# Swapping antibody side chains against a CsbD-like domain-containing protein

Our target was a CsbD-like domain-containing protein: MNWDQVEGKWKEMSGNIKAKWGDLTDQELTELDGNREALEGKIQAKYGKTKEQAKQEVDDFLNGN

We started from this antibody Fv, with its heavy chain (HC) and light chain (LC) each numbered sequentially: VH: EVQLQESGTELVKPGASVKISCKASGYTFTRYYMHWVKQRPEQGLEWIGYIYAKKGSTKYNEKFKVKATLTADQSSSTAYMQLNSLTSEDSAVYFCKRGPLGPDDIEYWGQGTTLTVSS VL: DIELTQSPSSLSASLGGKVTITCKASQDVKKRLGWYQHKPGKGPRLLIHYTSRLQPGIPSRFRGSGSGRDYSFSISNLEGGDIATYYCLQDDPPYTFGGGTKLEIK

This is the structural model for those sequences.
Amino acid sequence: MNWDQVEGKWKEMSGNIKAKWGDLTDQELTELDGNREALEGKIQAKYGKTKEQAKQEVDDFLNGN
Amino acid sequence: EVQLQESGTELVKPGASVKISCKASGYTFTRYYMHWVKQRPEQGLEWIGYIYAKKGSTKYNEKFKVKATLTADQSSSTAYMQLNSLTSEDSAVYFCKRGPLGPDDIEYWGQGTTLTVSS
Amino acid sequence: DIELTQSPSSLSASLGGKVTITCKASQDVKKRLGWYQHKPGKGPRLLIHYTSRLQPGIPSRFRGSGSGRDYSFSISNLEGGDIATYYCLQDDPPYTFGGGTKLEIK
């Protein structure tokens, strides 16, 4: 799966996103609205990750479908 | 360098509408959220809402949901805020702000647009 | 909406001194709280986000701390350039600001 696919069906994918990153709220997911860099920023802030770590976690999410 | 250039000072009559612009340069406009903030001397700062430039999706502070309409034009990299049914309570300085995408991201503000509503 | 009660509303302090401003949220904001400096004629300037993370280029004499509902912000070694109004902001939509603290230096 690539990010264009996730972005294109953001509401449908939001459940999978929240399952992977459970500290994200429904309001935060609505605010993100498919913005990958914003998701990575939330991961950095809420999980204490570096930019590189957050990017890798999103890449892993895409590879694991 | 990132710049947000707002439209100039506006003097308008009660009951009219105004459309304030915020022209962005120095970054990819569609990757960010543009926020709008109202500043009055005695009331401080109030968040109005944001628009995600790529999709045009918006979020409003309920206090401003009827007063303000946010739009964005990707082709000109310009965000707009329309304020309707103006009263003296709308006299303020209005800022656009590029919201950060993460904790290490720099936040940029426009210079502010002064709106004066008087009869 | 999350209300932020900022204290004090104004401060007067001496050059080289230290000031502390507090911000109390109506509910737990989970450290998603920032601090802004605002000078007349300019846009506000973000100094600190996520409680204690300094923005690039902001000197370490600006500090933030706190958790839950209770947050504080301090400026050490006060300079004339620190004359401004300072605001806390909580970073969960709808975003809300504290009432502001006007700092004067005498």
């Amino acid at each position: 799966m690539n990010w264009d696919q996730v972005e294109g069906k953001w509401k449908e994918m939001s459940g999978n996103i929240k399952a992977k990153w459970g500290d994200l709220t429904d309001q935060e997911l609505t605010e993100l609205d498919g913005n990958r860099e914003a998701l990575e920023g939330k991961i950095q802030a809420k999980y204490g990750k570096t930019k590189e770590q957050a990017k890798q976690e999103v890449d892993d999410f895409l590879n694991g479908n | 360098e990132v710049q947000l250039q707002e439209s100039g000072t506006e003097l308008v009559k009660p009951g009219a509408s105004v459309k304030i612009s915020c022209k962005a340069s120095g970054y990819t406009f569609t990757r960010y959220y543009m926020h709008w903030v109202k500043q009055r001397p005695e009331q401080g700062l109030e968040w109005i809402g944001y628009i995600y430039a790529k999709k045009g999706s918006t979020k409003y502070n309920e206090k401003f949901k009827v007063k303000a309409t946010l739009t964005a034009d990707q082709s000109s990299s310009t965000a707009y805020m329309q304020l309707n049914s103006l009263t003296s309570e709308d006299s303020a300085v209005y800022f656009c702000k590029r919201g950060p995408l993460g904790p290490d991201d720099i936040e940029y503000w426009g210079q502010g647009t002064t709106l004066t509503v008087s009869s | 909406d999350i209300e932020l009660t900022q204290s004090p509303s104004s401060l007067s302090a001496s050059l080289g001194g230290k000031v502390t401003i507090t911000c109390k949220a109506s509910q737990d904001v989970k450290k998603r709280l920032g601090w802004y400096q605002h000078k007349p004629g300019k846009g506000p300037r973000l100094l600190i986000h996520y409680t204690s993370r300094l923005q690039p280029g902001i000197p370490s004499r600006f500090r933030g701390s706190g958790s839950g509902r209770d947050y504080s912000f301090s400026i050490s070694n006060l300079e004339g350039g620190d004359i401004a109004t300072y605001y806390c902001l909580q970073d969960d939509p709808p975003y809300t600001f504290g009432g502001g603290t006007k700092l004067e230096i005498k």

Every structure here was modelled, and every effect on binding was predicted from those models rather than measured.

## Trial 1: LC Arg32His

We began with LC Arg32His, and computed binding stayed about level. Arginine had placed its positive charge near the target's Lys46, whereas histidine packed against that residue. Easing the likely repulsion brought no clear benefit, so the starting design remained our baseline.

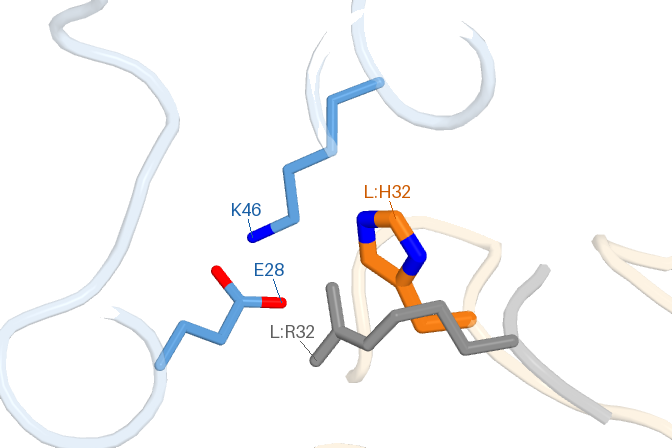
LC Arg32His near target Glu28 and Lys46, with the old side chain gray, the new one orange and target residues blue. Each close-up shows one of several predicted models, with close polar atoms joined by dashes; some don't hold up in repeat predictions, and the text doesn't count them.

## Trial 2: HC Tyr33His

HC Tyr33His made a better predicted binder. In CDR-H1, tyrosine had hydrogen-bonded to the target backbone at Glu31 and Leu32 and rested against Asn35 and Ala38. Histidine kept the Glu31 bond and packed on that residue instead.

Elsewhere, HC Pro103 reached target Ala45, LC Asp92 reached Thr25, and LC Pro93 reached Gln27. Perhaps the smaller ring let neighboring loops settle closer. This became the baseline.

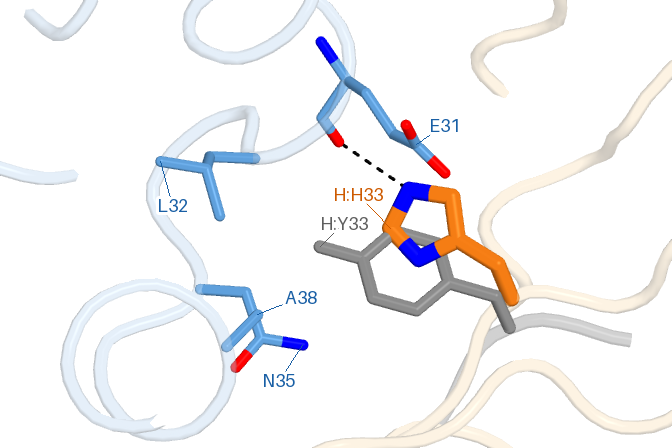
HC Tyr33His with target Glu31, Leu32, Asn35 and Ala38.

## Trial 3: HC Tyr50Arg and LC Tyr50Trp

With HC Tyr50Arg and LC Tyr50Trp together, computed binding went down sharply. The HC tyrosine had lain against target Glu31, and the LC tyrosine against Ala45 and Lys46. In a shifted pose, arginine formed a salt bridge with Asp4, tryptophan met Asn63, and HC His33 lost its hold on Glu31. The new bridge apparently could not repay those losses, and we kept neither swap.

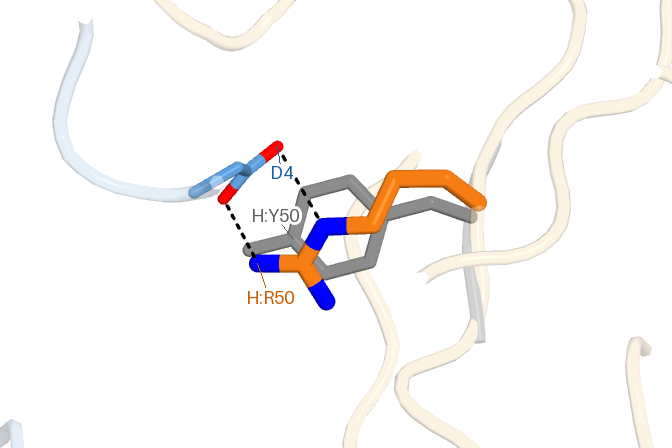
HC Tyr50Arg with target Asp4, the old binder laid onto the new pose.

## Trial 4: HC Arg31Tyr and LC Asp91Tyr

Pairing HC Arg31Tyr with LC Asp91Tyr gave a much poorer predicted binder. Arg31 had made a salt bridge to target Glu37 and a backbone hydrogen bond with Asn35, while Asp91 only grazed Glu28 and Lys42. The antibody now docked differently, with Tyr31 against target Lys11 and Tyr91 making a backbone hydrogen bond with Gln5. Losing the bridge may have mattered, but so may the bulk at LC 91. The baseline stood.

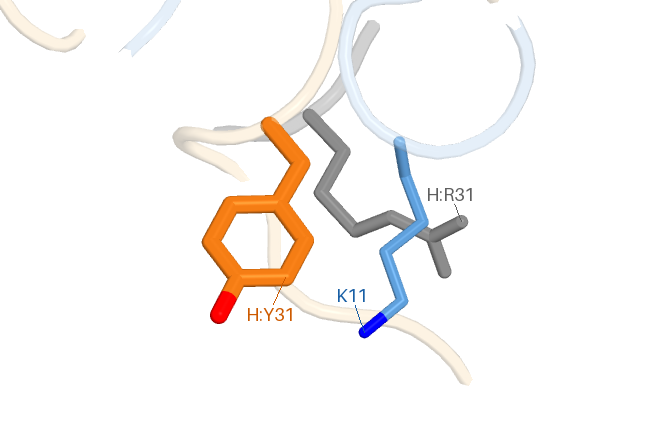
HC Arg31Tyr with target Lys11, the old binder laid onto the new pose.

## Trial 5: LC Pro93Asp

Computed binding went down with LC Pro93Asp. This CDR-L3 proline had packed against target Gln27 and Glu31, but aspartate merely brushed Gln27. Its neighbor LC Asp92 lost both its hydrogen bond and its packing with Thr25, and LC Tyr50 left Lys46. Another negative charge probably suited this acidic patch badly, and proline stayed.

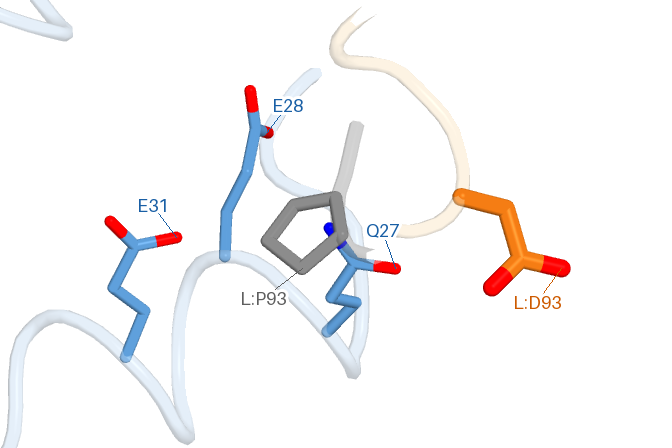
LC Pro93Asp with target Gln27, Glu28 and Glu31.

## Trial 6: HC Tyr52Arg

The swap HC Tyr52Arg sent computed binding far down. In the baseline, this CDR-H2 tyrosine lay against the target loop at Asp33 and Asn35 and hydrogen-bonded to Asn35. Arginine still touched Asn35 and gained a salt bridge and a backbone hydrogen bond with Asp33. Those attractive contacts seemingly could not replace the ring and its bond to Asn35, so we retained tyrosine.

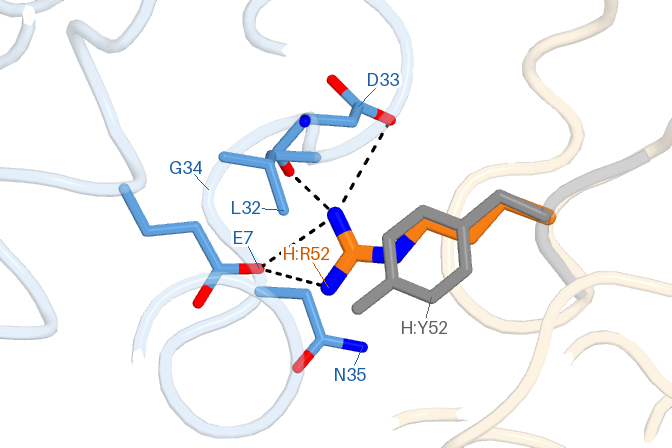
HC Tyr52Arg with target Glu7 and Leu32 through Asn35.

## Trial 7: HC Tyr52Asn

At the same position, HC Tyr52Asn was a far poorer predicted binder. The complex could not be modelled reliably, leaving no new contacts to interpret. Asparagine can form hydrogen bonds, but it may have been too short to cover target Asp33 and Asn35 as tyrosine had. The baseline was unchanged.

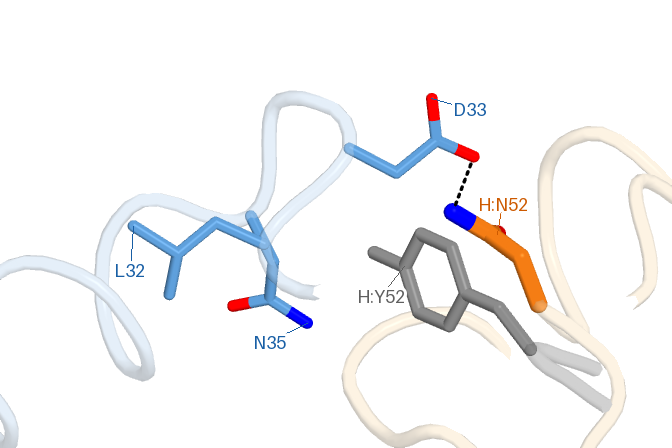
HC Tyr52Asn with target Leu32, Asp33 and Asn35.

## Trial 8: HC Leu101Asp and LC Asp92Glu

Next came HC Leu101Asp with LC Asp92Glu, and computed binding dropped steeply. Leucine, in CDR-H3, had packed against target Glu37 and Ala38. Asp92 had hydrogen-bonded to Thr25 despite lying near the like-charged Glu28. No trustworthy pose emerged. Putting an acid beside Glu37 was one plausible cause, and lengthening the acid near Glu28 another. We dropped both.

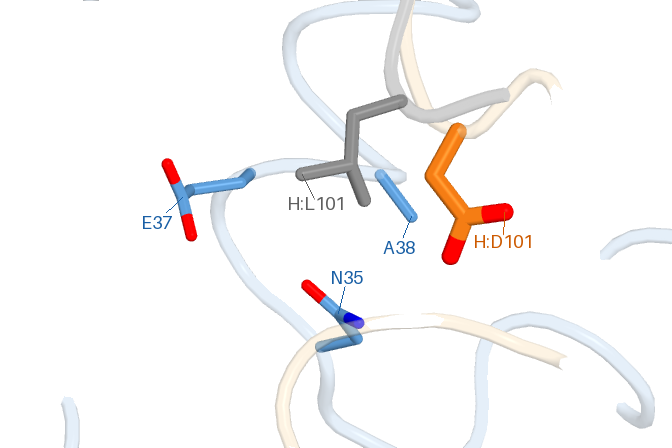
HC Leu101Asp with target Asn35, Glu37 and Ala38, the variant laid onto the earlier design's pose.

## Trial 9: HC Lys59Ser and LC Arg32Ser

Computed binding went up when HC Lys59Ser accompanied LC Arg32Ser. Neither lysine nor serine at HC 59 touched the target consistently. At LC 32, serine withdrew the positive charge pressed against target Lys46 and hardly reached that residue. Less repulsion might have helped, yet histidine there had made little difference, so we could not credit either swap alone. Both entered the baseline.

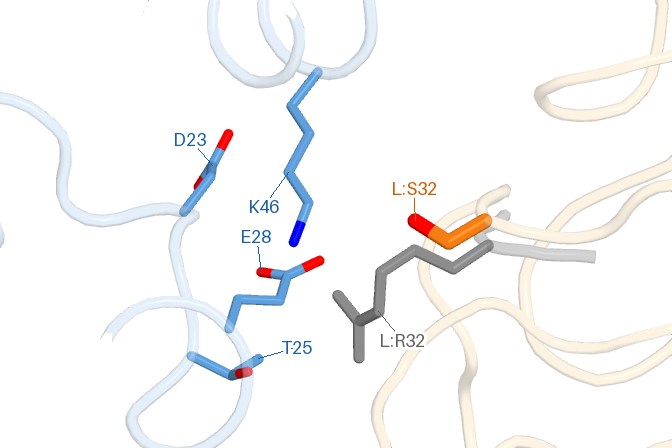
LC Arg32Ser with target Asp23, Thr25, Glu28 and Lys46.

## Trial 10: HC Tyr50Phe and LC Tyr50Lys

Combining HC Tyr50Phe and LC Tyr50Lys produced a much poorer predicted binder. Phenylalanine preserved the packing on target Glu31. Lysine touched Ala45 and hydrogen-bonded to its backbone, but gave up tyrosine's contact with Lys46.

LC Asp92 gained a salt bridge to Lys46, and LC Pro93 added packing on Glu28 and Glu31. Meanwhile, HC His33 stopped packing on Glu31, HC Pro103 left Ala45, and HC Tyr52 lost its bond to Asn35. Those losses may have outweighed the gains. Both tyrosines stayed.

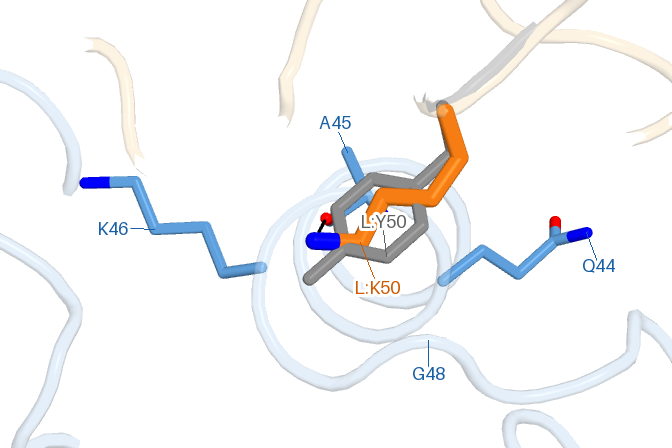
LC Tyr50Lys with target Gln44, Ala45, Lys46 and Gly48, the old binder laid onto the new pose.

## Trial 11: LC Pro93Leu

LC Pro93Leu left computed binding essentially unchanged. In this baseline, proline packed only against target Gln27, while leucine also reached Glu31. The nonpolar chain seemed to fit, but offered no clear advantage, and we did not carry it forward.

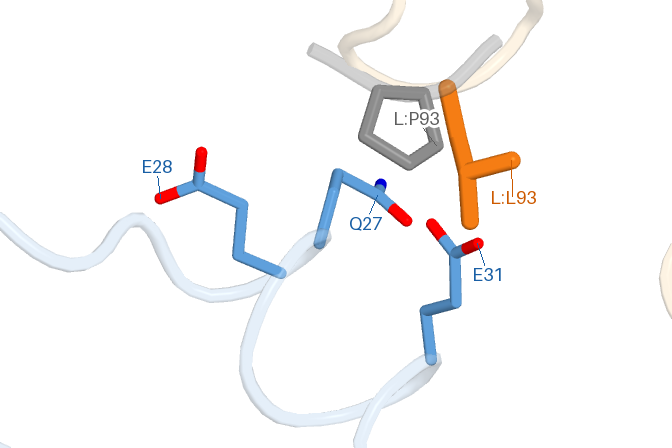
LC Pro93Leu with target Gln27, Glu28 and Glu31.

## Trial 12: HC Tyr52Phe

With HC Tyr52Phe, computed binding went down a long way. The ring still lay against target Asp33 and Asn35, and LC Pro93 even gained contact with Glu31. However, removing the hydroxyl removed the hydrogen bond to Asn35. Taken with arginine and asparagine, this suggested that the site needed a polar group held at tyrosine's particular reach. We kept the baseline.

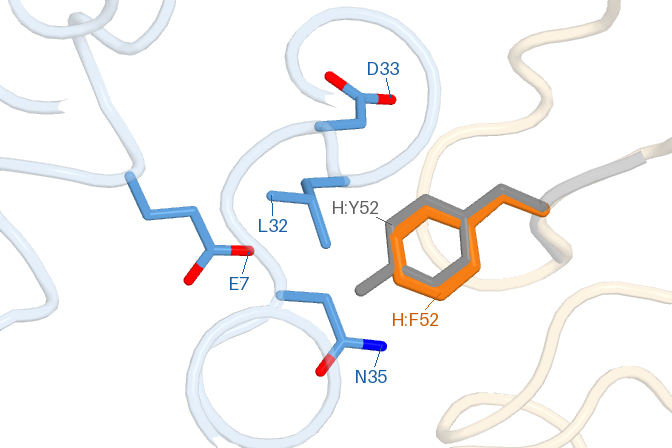
HC Tyr52Phe with target Glu7, Leu32, Asp33 and Asn35.

## Trial 13: LC Pro93Lys

A poorer predicted binder came from LC Pro93Lys. Proline's packing on target Gln27 vanished, and lysine found no lasting partner despite the nearby glutamates. As with aspartate, LC Asp92 lost its grip on Thr25. Either charge at LC 93 appeared to unsettle this loop, so proline remained.

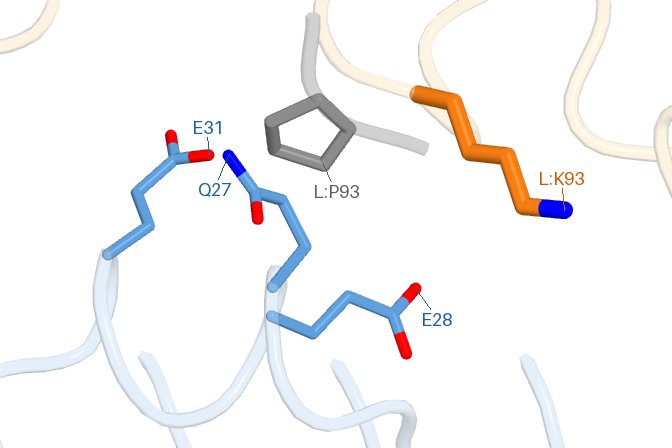
LC Pro93Lys with target Gln27, Glu28 and Glu31.

## Trial 14: HC Pro103Tyr and LC Tyr50Trp

Under HC Pro103Tyr plus LC Tyr50Trp, computed binding fell heavily. Tyr103 kept proline's contacts with target Gly41 and Ala45 but lost Gln44, while tryptophan still covered Ala45 and Lys46.

The pose moved. HC Tyr32 gained Glu37, and HC His33 traded packing on Glu31 for contact with Asn35. HC Tyr52 lost its Asn35 bond, and HC Leu101 left Glu37. The larger rings may together have crowded this target helix, and we kept neither.

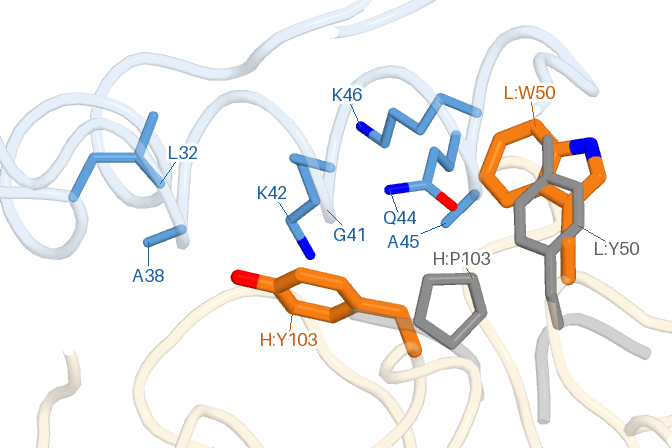
HC Pro103Tyr and LC Tyr50Trp with target Gly41, Gln44, Ala45, Lys46 and nearby residues.

## Trial 15: HC Pro100Ile and LC Pro93Leu

Together, HC Pro100Ile and LC Pro93Leu made a better predicted binder. Leucine again added target Glu31 to the Gln27 contact, although HC Pro103 let go of Ala45. Neither residue at HC 100 engaged the target steadily.

Since leucine alone had been neutral, the gain pointed to isoleucine, by itself or in combination. The contacts did not explain it, though CDR-H3 may have changed shape. The pair joined the baseline.

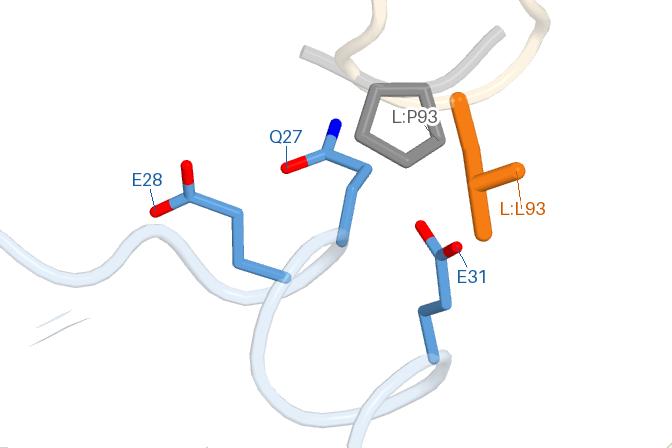
LC Pro93Leu with target Gln27, Glu28 and Glu31.

## Trial 16: LC Leu93Phe

Computed binding went down with LC Leu93Phe. The ring kept leucine's contact with target Gln27 but missed Glu31. LC Asp92 moved away from the like-charged Glu28, yet also stopped packing on Thr25. Phenylalanine was perhaps too bulky here, and leucine stayed.

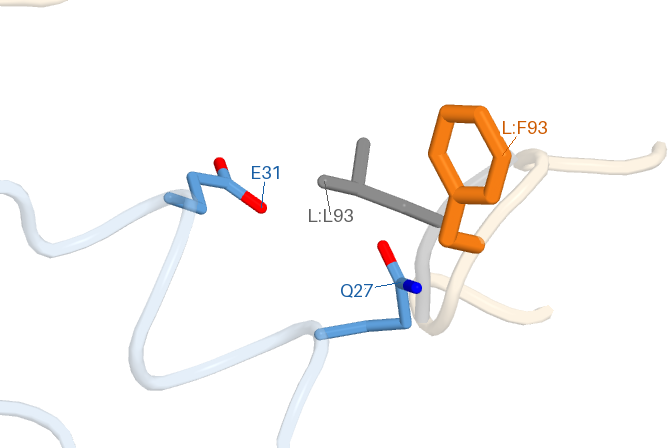
LC Leu93Phe with target Gln27 and Glu31.

## The resulting design

The best design came from trial 15 and carried HC Tyr33His, Lys59Ser and Pro100Ile, with LC Arg32Ser and Pro93Leu. It was a far better predicted binder than the start, with a confidently modelled interface.

Its sequence was: VH: EVQLQESGTELVKPGASVKISCKASGYTFTRYHMHWVKQRPEQGLEWIGYIYAKKGSTSYNEKFKVKATLTADQSSSTAYMQLNSLTSEDSAVYFCKRGILGPDDIEYWGQGTTLTVSS VL: DIELTQSPSSLSASLGGKVTITCKASQDVKKSLGWYQHKPGKGPRLLIHYTSRLQPGIPSRFRGSGSGRDYSFSISNLEGGDIATYYCLQDDLPYTFGGGTKLEIK

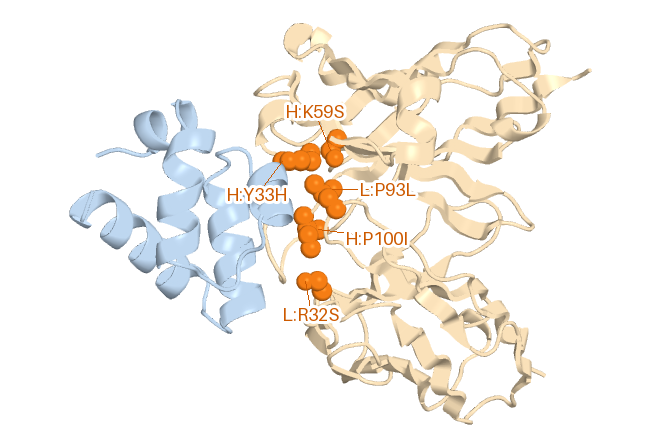
The whole final complex, with the target pale blue, the binder pale orange and side chains that differ from the start as orange spheres.

## What this target wants

The predictions favored tyrosine at HC 52, with its ring against target Asp33 and Asn35 and its hydroxyl bonded to Asn35. Around target Glu31, they favored histidine at HC 33, alongside the tyrosines at HC 50 and LC 95. Positive charges met the target's acids, with HC Arg31 at Glu37, Lys54 at Glu7 and Lys55 at Asp33, which also bonded to HC Ser57. None of these supporting residues was tested alone.

Along the target helix from Glu37 to Lys46, the preferred models retained nonpolar HC Leu101 and Pro103 and aromatic LC Tyr50. LC 93 favored a modest nonpolar side chain, proline or leucine, with LC Asp92 resting on target Thr25. Serines at HC 59 and LC 32 were favored as a pair, as was HC Ile100 with LC Leu93.

The predictions argued against replacing HC Tyr52, placing a charge or a large ring at LC 93, or enlarging HC 103 and LC 50 together. New salt bridges did not rescue designs that gave up established packing and hydrogen bonds.